# Designing an antibody Fv against FliT

The target is the flagellar protein FliT from Pseudoalteromonas.

Target sequence: MVDIDGLFVKLDDATKAIEQEEYGKAQEGIVAISELLHAIEQHQWVEHQEKMVRFEQAFRTLLTQVAQAKEQTKDQLGTFRRNTGKLKAYRANL

Starting design, numbered sequentially along each chain: VH: DVQLQESGPGLVKPSQSLSLTCTVTGYSITRVNAWNWIRQFPGNELEWMGYIDFDGNTYYNPSLKSRISITRDTSKNQFFLQLNPVTTEDTATYYCARLLLLVGYFDYWGQGTLVTVSA VL: DIKMTQSPSLMSASPGEKVTMTCSASSSVFFVYWYQQKPRSSPKPWIYLSSRLMSGVPARFSGSGSGTSYSLTISSMEAEDAATYYCQQFENNIATFGAGTKLEIK

Here is the predicted structure of the unmutated complex.
């Protein structure tokens, strides 16, 4: 099972990496978050629905900022959009 | 290294406007995050007053909504508090602080400035 | 608007004592944040995301809780821990603070 609160810790770490202009470190954090989002079990999505909505909004903001700073992060924005579709699907089933 | 510094008059008369400036160094106020005013009353109670975010959107404490305005000047990397009108109950130490908007806590605070509202 | 209620408002502890203070939210919140403030200083972030220590915070501190009930614990009180501690929440773009718990050394 994925540590849902741990996603927010990784988000905070990635934000601070961008602040320090460590864009490679921020990209590594974004990849790790994307992989964890894929590993979230269906019952976790249902149980943590509102927290996941808040996370999705924050993660989208982070991805937009990184994409503007580095072209190579554009591929990570595409991956996030696919994972966001999963989140929207889980929200609709509630 | 992010630093915030409050400035403005320390004495304001009742019914007038309180105006404060926060000068931010080491981080552009147009990058992600939010820029807040927080005050501490003589009894040490903290009250969040409001913020202006990186896009210029504002959010205010409902208890202050009719009296508060937060604005910014991105060219000077400054943001401002206006509270109008004030009463003696607005006497407090005023802090500016950065909210890590994606997470929800205040990581950098200014040193604070005492504002006394007195006739 | 979510109110944060801290208890007790004032407490004392001898060196080595375990200290626990509480923070209650009027409705469920995702996370609580804790600040330490000493006289003539700005509040310092101390615990974030309810249970994670800020860098440099001694390991004797811990945070726990969920929903409406949260706590800060010091496993063994030290003199330098005497301070006022505030909890804070941030839901719906509105932050609110508790009234604080003042912790004194005996």
């Amino acid at each position: 099972m994925v540590d849902i609160d741990g996603l927010f810790v990784k988000l905070d770490d990635a934000t601070k990496a961008i602040e320090q202009e460590e864009y490679g470190k921020a990209q590594e954090g974004i990849v790790a978050i994307s992989e964890l989002l894929h590993a979230i079990e269906q019952h976790q999505w249902v149980e943590h629905q509102e927290k996941m909505v808040r996370f999705e909004q924050a993660f989208r903001t982070l991805l937009t900022q990184v994409a503007q700073a580095k072209e190579q992060t554009k591929d990570q924005l595409g991956t996030f959009r696919r994972n966001t579709g999963k989140l929207k699907a889980y929200r609709a089933n509630l | 290294d992010v630093q915030l510094q409050e400035s403005g008059p320390g004495l304001v008369k009742p019914s007038q406007s309180l105006s404060l400036t926060c000068t931010v160094t080491g981080y552009s106020i147009t990058r992600v995050n939010a820029w807040n005013w927080i005050r501490q009353f003589p009894g040490n109670e903290l009250e969040w007053m409001g913020y202006i975010d990186f896009d210029g959107n504002t959010y205010y404490n409902p208890s202050l909504k009719s009296r508060i305005s937060i604005t910014r000047d991105t060219s000077k990397n400054q943001f401002f508090l206006q509270l109008n009108p004030v009463t003696t109950e607005d006497t407090a130490t005023y802090y500016c602080a950065r909210l890590l908007l994606l997470v929800g806590y205040f990581d950098y605070w200014g040193q604070g400035t005492l504002v006394t509202v007195s006739a | 608007d979510i109110k944060m209620t801290q208890s007790p408002s004032l407490m004392s502890a001898s060196p080595g004592e375990k200290v626990t203070m509480t923070c209650s939210a009027s409705s469920s919140v995702f996370f609580v944040y804790w600040y330490q403030q000493k006289p003539r200083s700005s509040p310092k972030p101390w615990i974030y995301l309810s249970s994670r220590l800020m860098s440099g915070v001694p390991a004797r501190f811990s945070g726990s809780g969920s929903g409406t009930s949260y706590s800060l614990t010091i496993s063994s009180m030290e003199a330098e821990d005497a301070a006022t501690y505030y909890c804070q929440q941030f839901e719906n773009n509105i932050a609110t603070f508790g009234a604080g718990t003042k912790l004194e050394i005996k």

Every structure and outcome described here is computed, not measured.

## Step 1: H:L102->A

H: and L: mark the binder's heavy and light chains, and target residues carry no prefix. H:L102, in CDR-H3, nestles against the helical residues A58, T61 and L62. With alanine there, the design badly underperforms in silico, so the starting design remains the current lead. The variant cannot be placed reliably on the target, probably because a methyl group leaves this largely nonpolar patch unfilled.

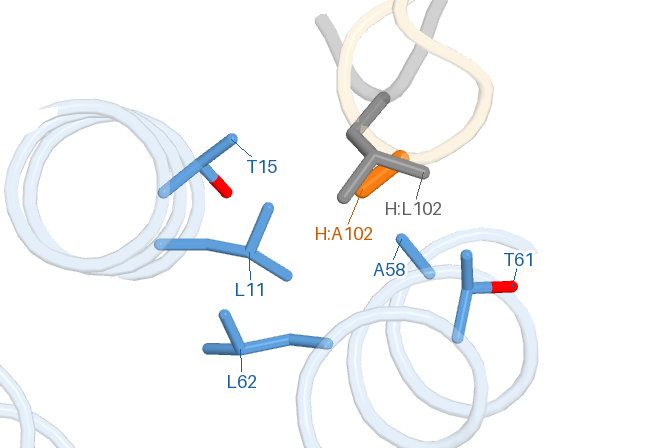
H:L102->A beside L11, T15, A58, T61 and L62, with the old side chain gray, the new one orange and target residues blue. Throughout, dashed lines are the polar contacts of just the one model drawn; some don't hold up in repeat predictions, and the text doesn't count them.

## Step 2: L:E91->L

L:E91 in CDR-L3 forms a salt bridge with R54. The leucine variant is predicted to bind far more weakly and is dropped. No dependable pose emerges, which suggests that R54 needs a charged partner here.

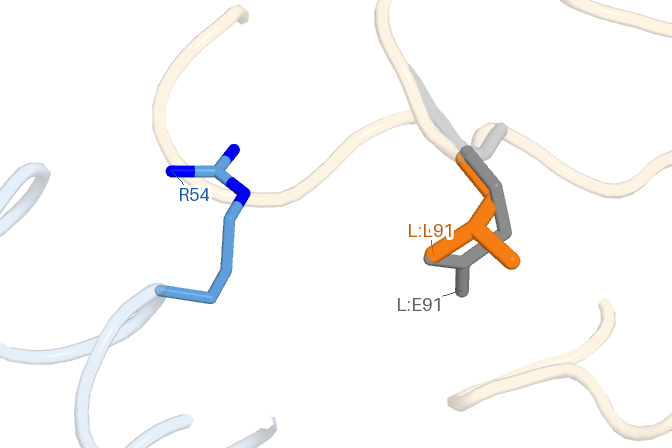
L:E91->L next to target R54.

## Step 3: H:L100->G

H:L100 in CDR-H3 only grazes D12 and K16. Removing its side chain leaves the modelled interface about as good as before, and the current lead stays. Glycine makes no steady target contact, while H:Y105 gains packing against D12. The leucine apparently contributes little.

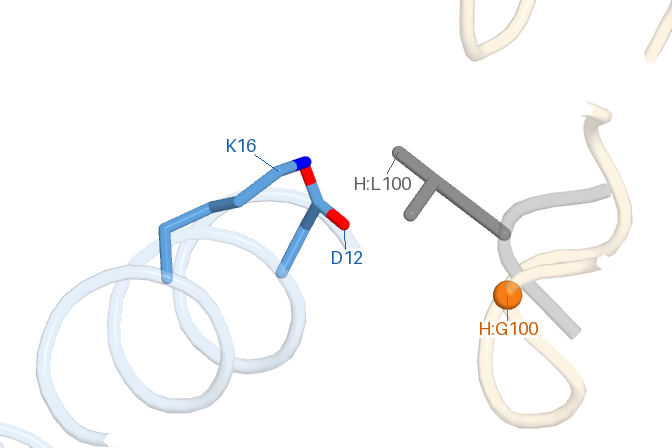
H:L100->G with target D12 and K16.

## Step 4: L:L49->N

L:L49 in CDR-L2 rests on F8 and V9. With asparagine, the modelled interface deteriorates sharply, and the edit is discarded. The binder's placement becomes uncertain. A polar amide is probably a poor cover for two hydrophobic side chains.

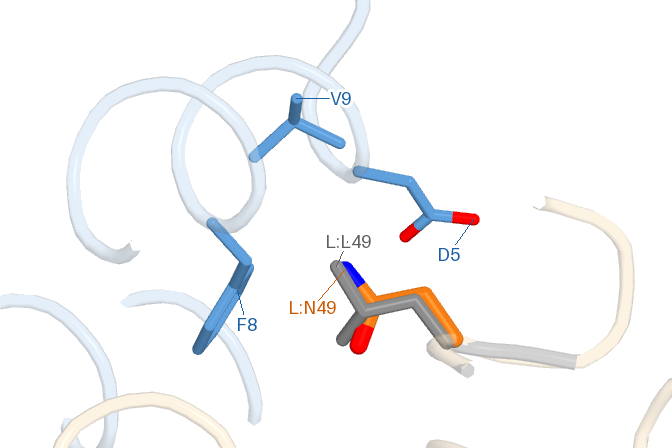
L:L49->N laid onto the earlier design's pose, near D5, F8 and V9.

## Step 5: H:L102->A and H:V103->L

H:L102 covers A58, T61 and L62, while its neighbor H:V103 touches D12 and hydrogen-bonds to R54 through the backbone. The pair underperforms heavily in silico and is not kept. No trustworthy pose results, so extra bulk next door does not appear to make up for shortening H:L102.

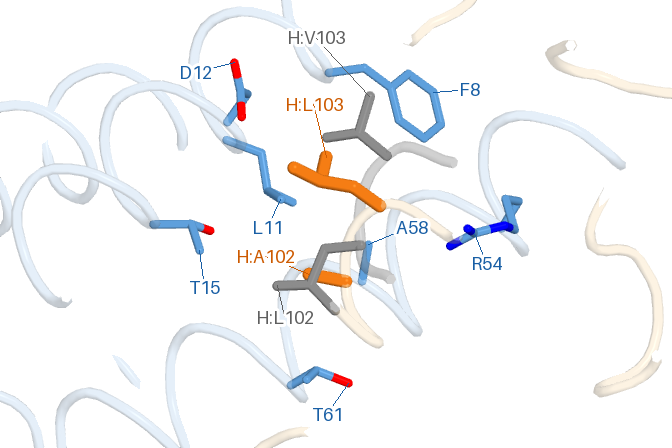
H:L102->A and H:V103->L among target residues including D12, R54, A58 and T61.

## Step 6: H:L102->Y

The leucine against A58, T61 and L62 now becomes a larger, aromatic residue. Predicted binding is much weaker, and leucine stays. The new contacts cannot be read with confidence. Taken with alanine, this suggests a site sensitive to size and shape.

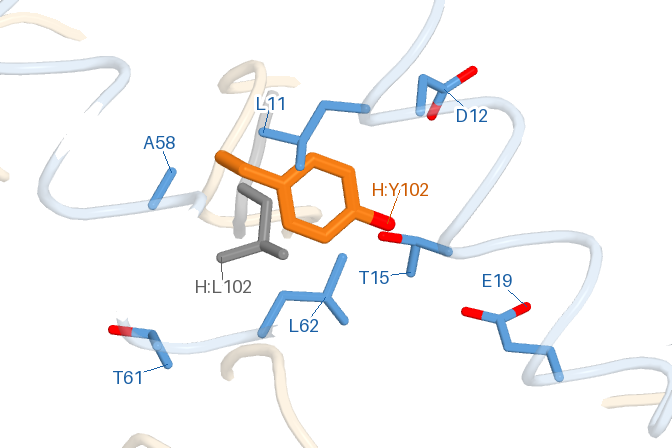
H:L102->Y with nearby target residues including L11, T15, A58, T61 and L62.

## Step 7: H:L102->K and L:F30->N

Lysine replaces the leucine on A58, T61 and L62, and asparagine replaces L:F30 of CDR-L1, which lies along E50, K51 and R54. The modelled interface deteriorates greatly, and neither edit is retained. The complex has no well-defined arrangement. Burying a charge near L62 is plausibly costly, but the two effects cannot be separated.

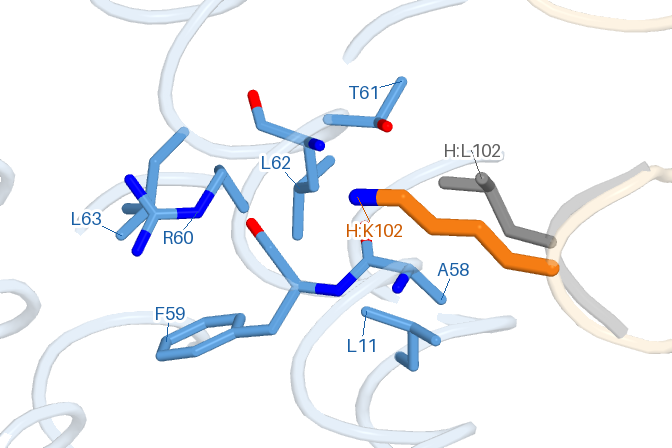
H:L102->K laid onto the earlier design's pose, near L11, A58, T61 and L62.

## Step 8: L:Y48->H

L:Y48 is a framework residue in marginal contact with D12. The histidine variant underperforms by a wide margin in silico and is set aside. Its pose is unreliable, which so small a contact does not explain. The tyrosine may support the neighboring binding loops.

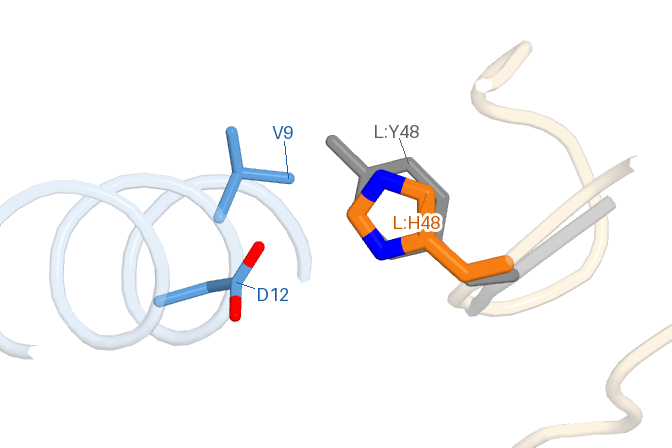
L:Y48->H near target V9 and D12.

## Step 9: L:L49->W

Tryptophan takes the place of the leucine on F8 and V9. The design is predicted to bind much more weakly, so the current lead holds. As with asparagine, no clear pose forms. Hydrophobicity alone seems insufficient, and the indole may be too bulky.

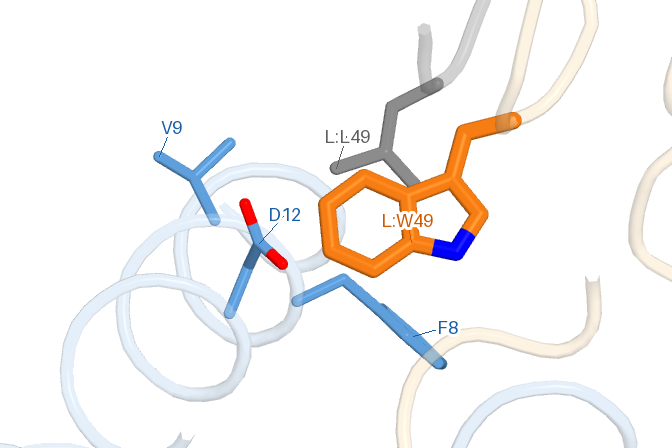
L:L49->W beside target F8, V9 and D12.

## Step 10: H:Y27->N and H:V32->S

In CDR-H1, H:Y27 leans on E19 and H:V32 on Q65. This polar pair underperforms in silico and is dropped. H:N27 has no stable target contact, and H:S32 merely brushes E19 and Q65. H:R31 gains a hydrogen bond to the E19 backbone and a salt bridge with E21, but H:F54 loses its packing against T61. The new polar contacts seem not to repay the lost packing.

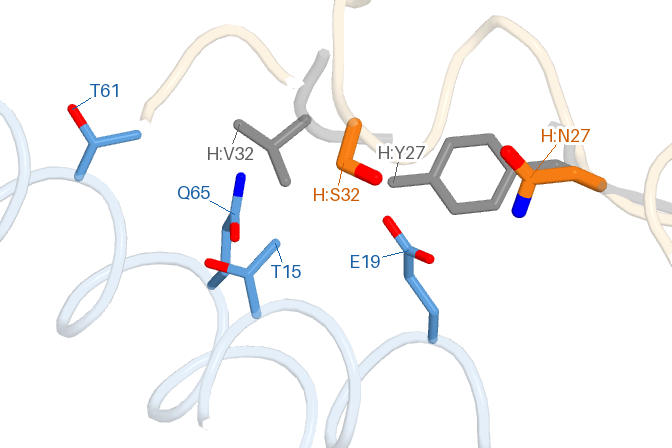
H:Y27->N and H:V32->S with target T15, E19, T61 and Q65.

## Step 11: H:Y27->F

This edit removes only the hydroxyl from the ring that lies against E19. The modelled interface deteriorates severely, and tyrosine stays. The variant has no reliable placement. The hydroxyl may matter, but step 10 also loses it and keeps a pose, so the size of this drop is unexplained.

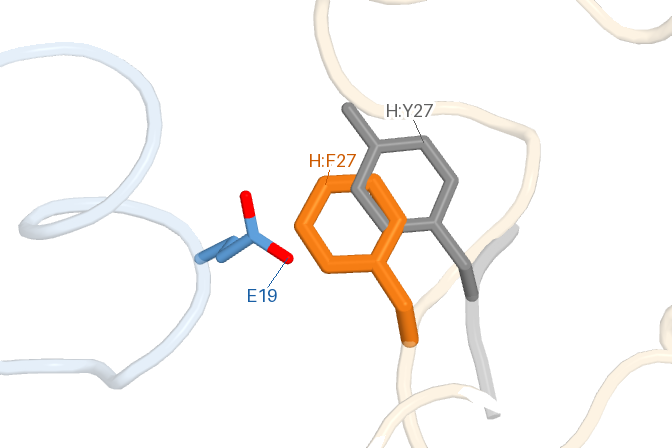
H:Y27->F next to target E19.

## Step 12: H:Y27->R and L:F30->Y

H:Y27 contacts E19, and L:F30 contacts E50, K51 and R54. With arginine and tyrosine in their places, predicted binding is weaker, and both edits are discarded. Arginine could in principle pair with E19, but the pose is too uncertain to show this, and neither edit can be singled out.

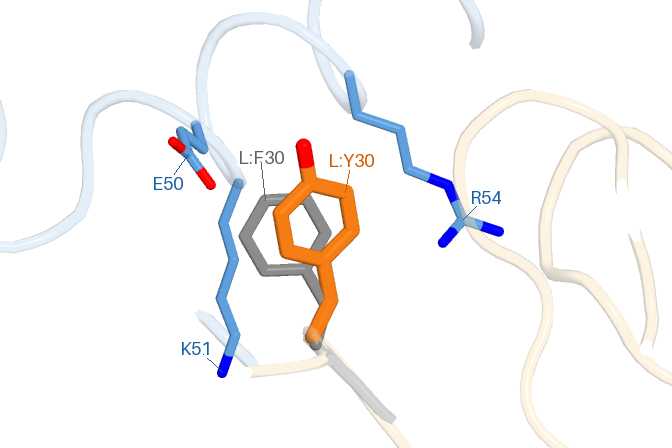
L:F30->Y beside target E50, K51 and R54.

## Step 13: H:R31->Y and H:R98->H

H:R31 in CDR-H1 hydrogen-bonds to the I18 backbone, and H:R98 in CDR-H3 forms a salt bridge with E19. The variant underperforms the current lead in silico and is not kept. It adopts a different pose, with H:Y31 against V46 and Q49 and H:H98 lacking a steady target partner. One or both arginines probably help set the original orientation.

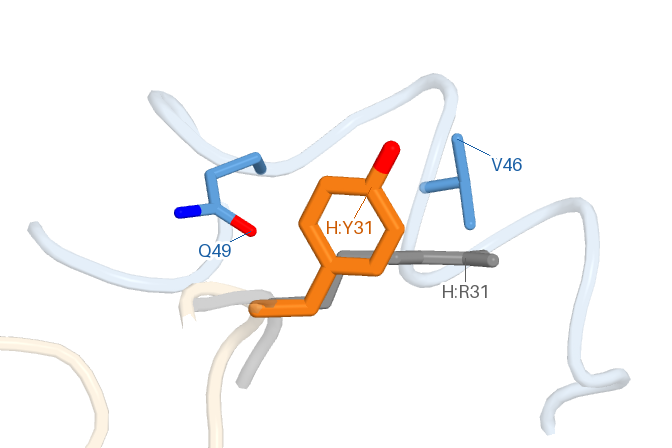
H:R31->Y near V46 and Q49, with the old binder laid onto the new pose.

## Step 14: H:V32->L

The valine against Q65 gives way to a side chain one carbon larger. The design is predicted to bind far more tightly and becomes the current lead. H:L32 still sits against Q65, so no new partner explains the gain. Leucine's longer reach may give a closer fit along the glutamine side chain.

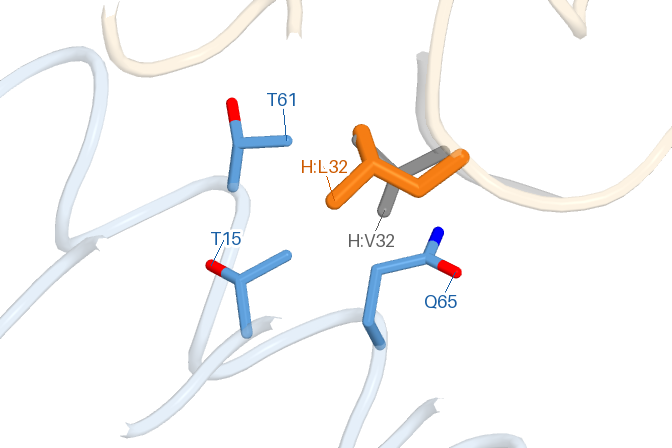
H:V32->L with target T15, T61 and Q65.

## Step 15: H:L32->N and H:V103->L

In the current lead, H:L32 meets Q65 and H:V103 meets D12. After both edits the modelled interface deteriorates steeply, and the lead is unchanged. No dependable contacts can be assigned. Asparagine may give up nonpolar packing and leucine may crowd CDR-H3, but neither is tested alone.

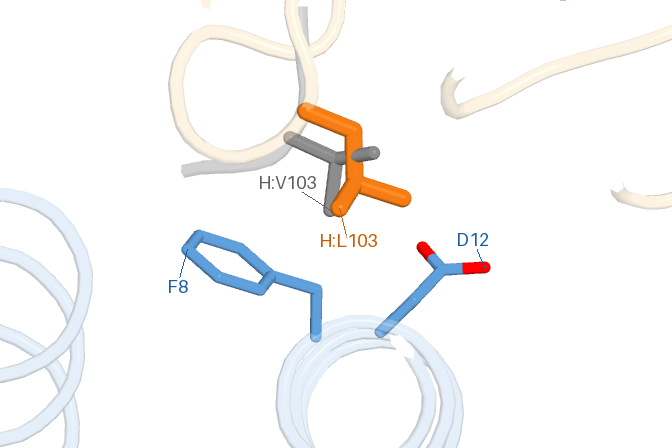
H:V103->L near target F8 and D12.

## Step 16: H:L32->N and L:L49->W

Two leucines change: H:L32 on Q65, and L:L49 on F8 and V9. The combination strongly underperforms in silico and is rejected. Its placement is unresolved. The tryptophan is damaging alone in step 9, so this says little about the asparagine.

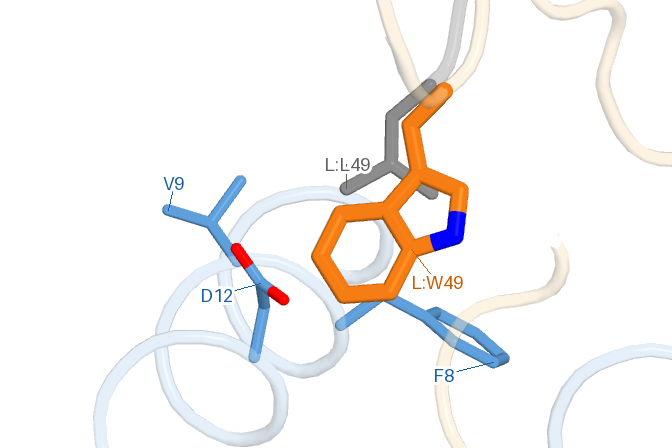
L:L49->W with target F8, V9 and D12.

## Step 17: H:F54->Y and L:F30->L

In the current lead, H:F54 of CDR-H2 just reaches Q65, and L:F30 lies across E50, K51 and R54. The modelled interface improves, and the design with both edits becomes the current lead. H:Y54 lightly touches T61 and Q65, while L:L30 keeps the phenylalanine's partners. Leucine may fit the aliphatic stems of those charged residues well, and a hydroxyl may suit the polar edge near Q65, but the credit cannot be divided.

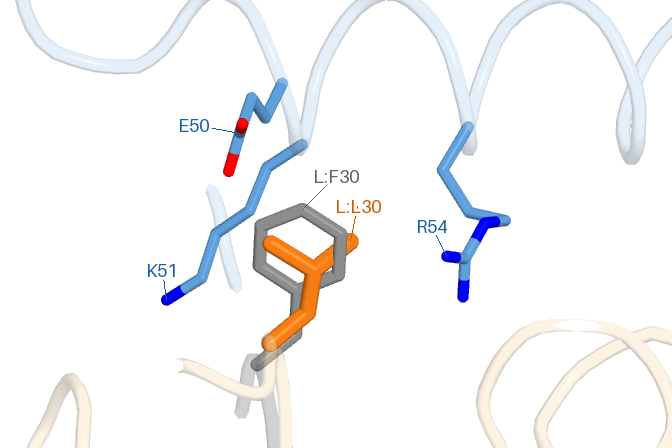
L:F30->L beside target E50, K51 and R54.

## Step 18: H:L100->A and H:L102->Y

H:L100 skims D12 and K16, and H:L102 sits on A58, T61 and L62. This variant is predicted to bind far more weakly and is dropped. H:A100 keeps the same faint contacts, while H:Y102 retains the leucine's partners and adds L11 and T15. H:R31 gains a salt bridge with E21, and H:Y54 now presses against Q65 and hydrogen-bonds to it. These added contacts do not explain the loss. Steps 3 and 6 point to H:Y102 as the likelier cause, perhaps through a strained fit.

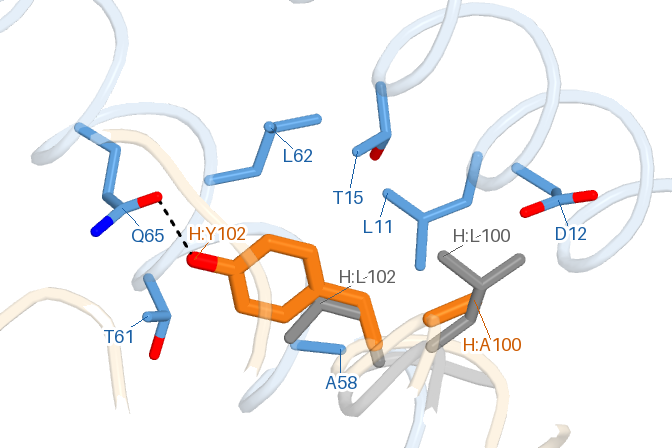
H:L100->A and H:L102->Y with target L11, D12, T15, A58, T61, L62 and Q65.

## The final design and what FliT wants

The best design comes from step 17 and carries H:V32->L, H:F54->Y and L:F30->L. It far outperforms the starting design in silico, and its interface is predicted with confidence.

Final sequence: VH: DVQLQESGPGLVKPSQSLSLTCTVTGYSITRLNAWNWIRQFPGNELEWMGYIDYDGNTYYNPSLKSRISITRDTSKNQFFLQLNPVTTEDTATYYCARLLLLVGYFDYWGQGTLVTVSA VL: DIKMTQSPSLMSASPGEKVTMTCSASSSVLFVYWYQQKPRSSPKPWIYLSSRLMSGVPARFSGSGSGTSYSLTISSMEAEDAATYYCQQFENNIATFGAGTKLEIK

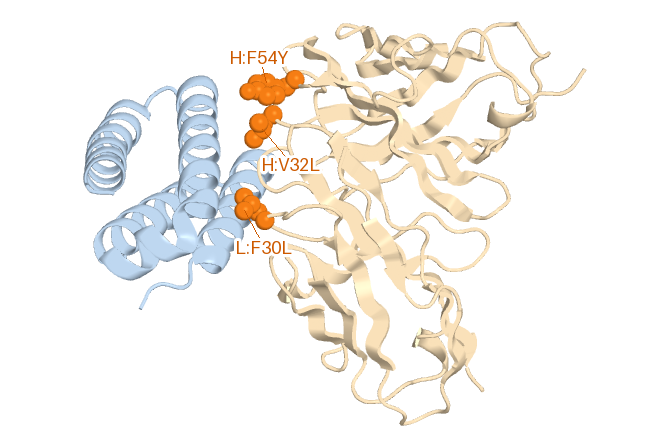
The whole final complex, with the target pale blue, the binder pale orange and side chains that differ from the start as orange spheres.

The predictions favor medium-sized aliphatic side chains against FliT's helices: H:L102 on A58, T61 and L62, L:L49 on F8 and V9, and H:L32 on Q65. They also favor L:L30 along E50, K51 and R54 together with H:Y54, though these are supported only as a pair.

Around this packing, they favor complementary charges, with L:E91 opposite R54 and, on less direct evidence, H:R98 opposite E19 and H:R31 at the I18 backbone. The final model also has H:V103 against D12, H:Y105 hydrogen-bonded to D12 and K16, L:F31 against D5, F8 and K51, and L:R52 paired with D3, though none of these is tested alone. Tyrosine is preferred at H:Y27 and L:Y48, whereas the side chain of H:L100 appears dispensable.

The predictions argue against alanine or tyrosine in place of H:L102, and probably lysine too, against polar or very bulky replacements for L:L49, and against removing the charge of L:E91. On this target, a close fit appears to matter more than additional contacts.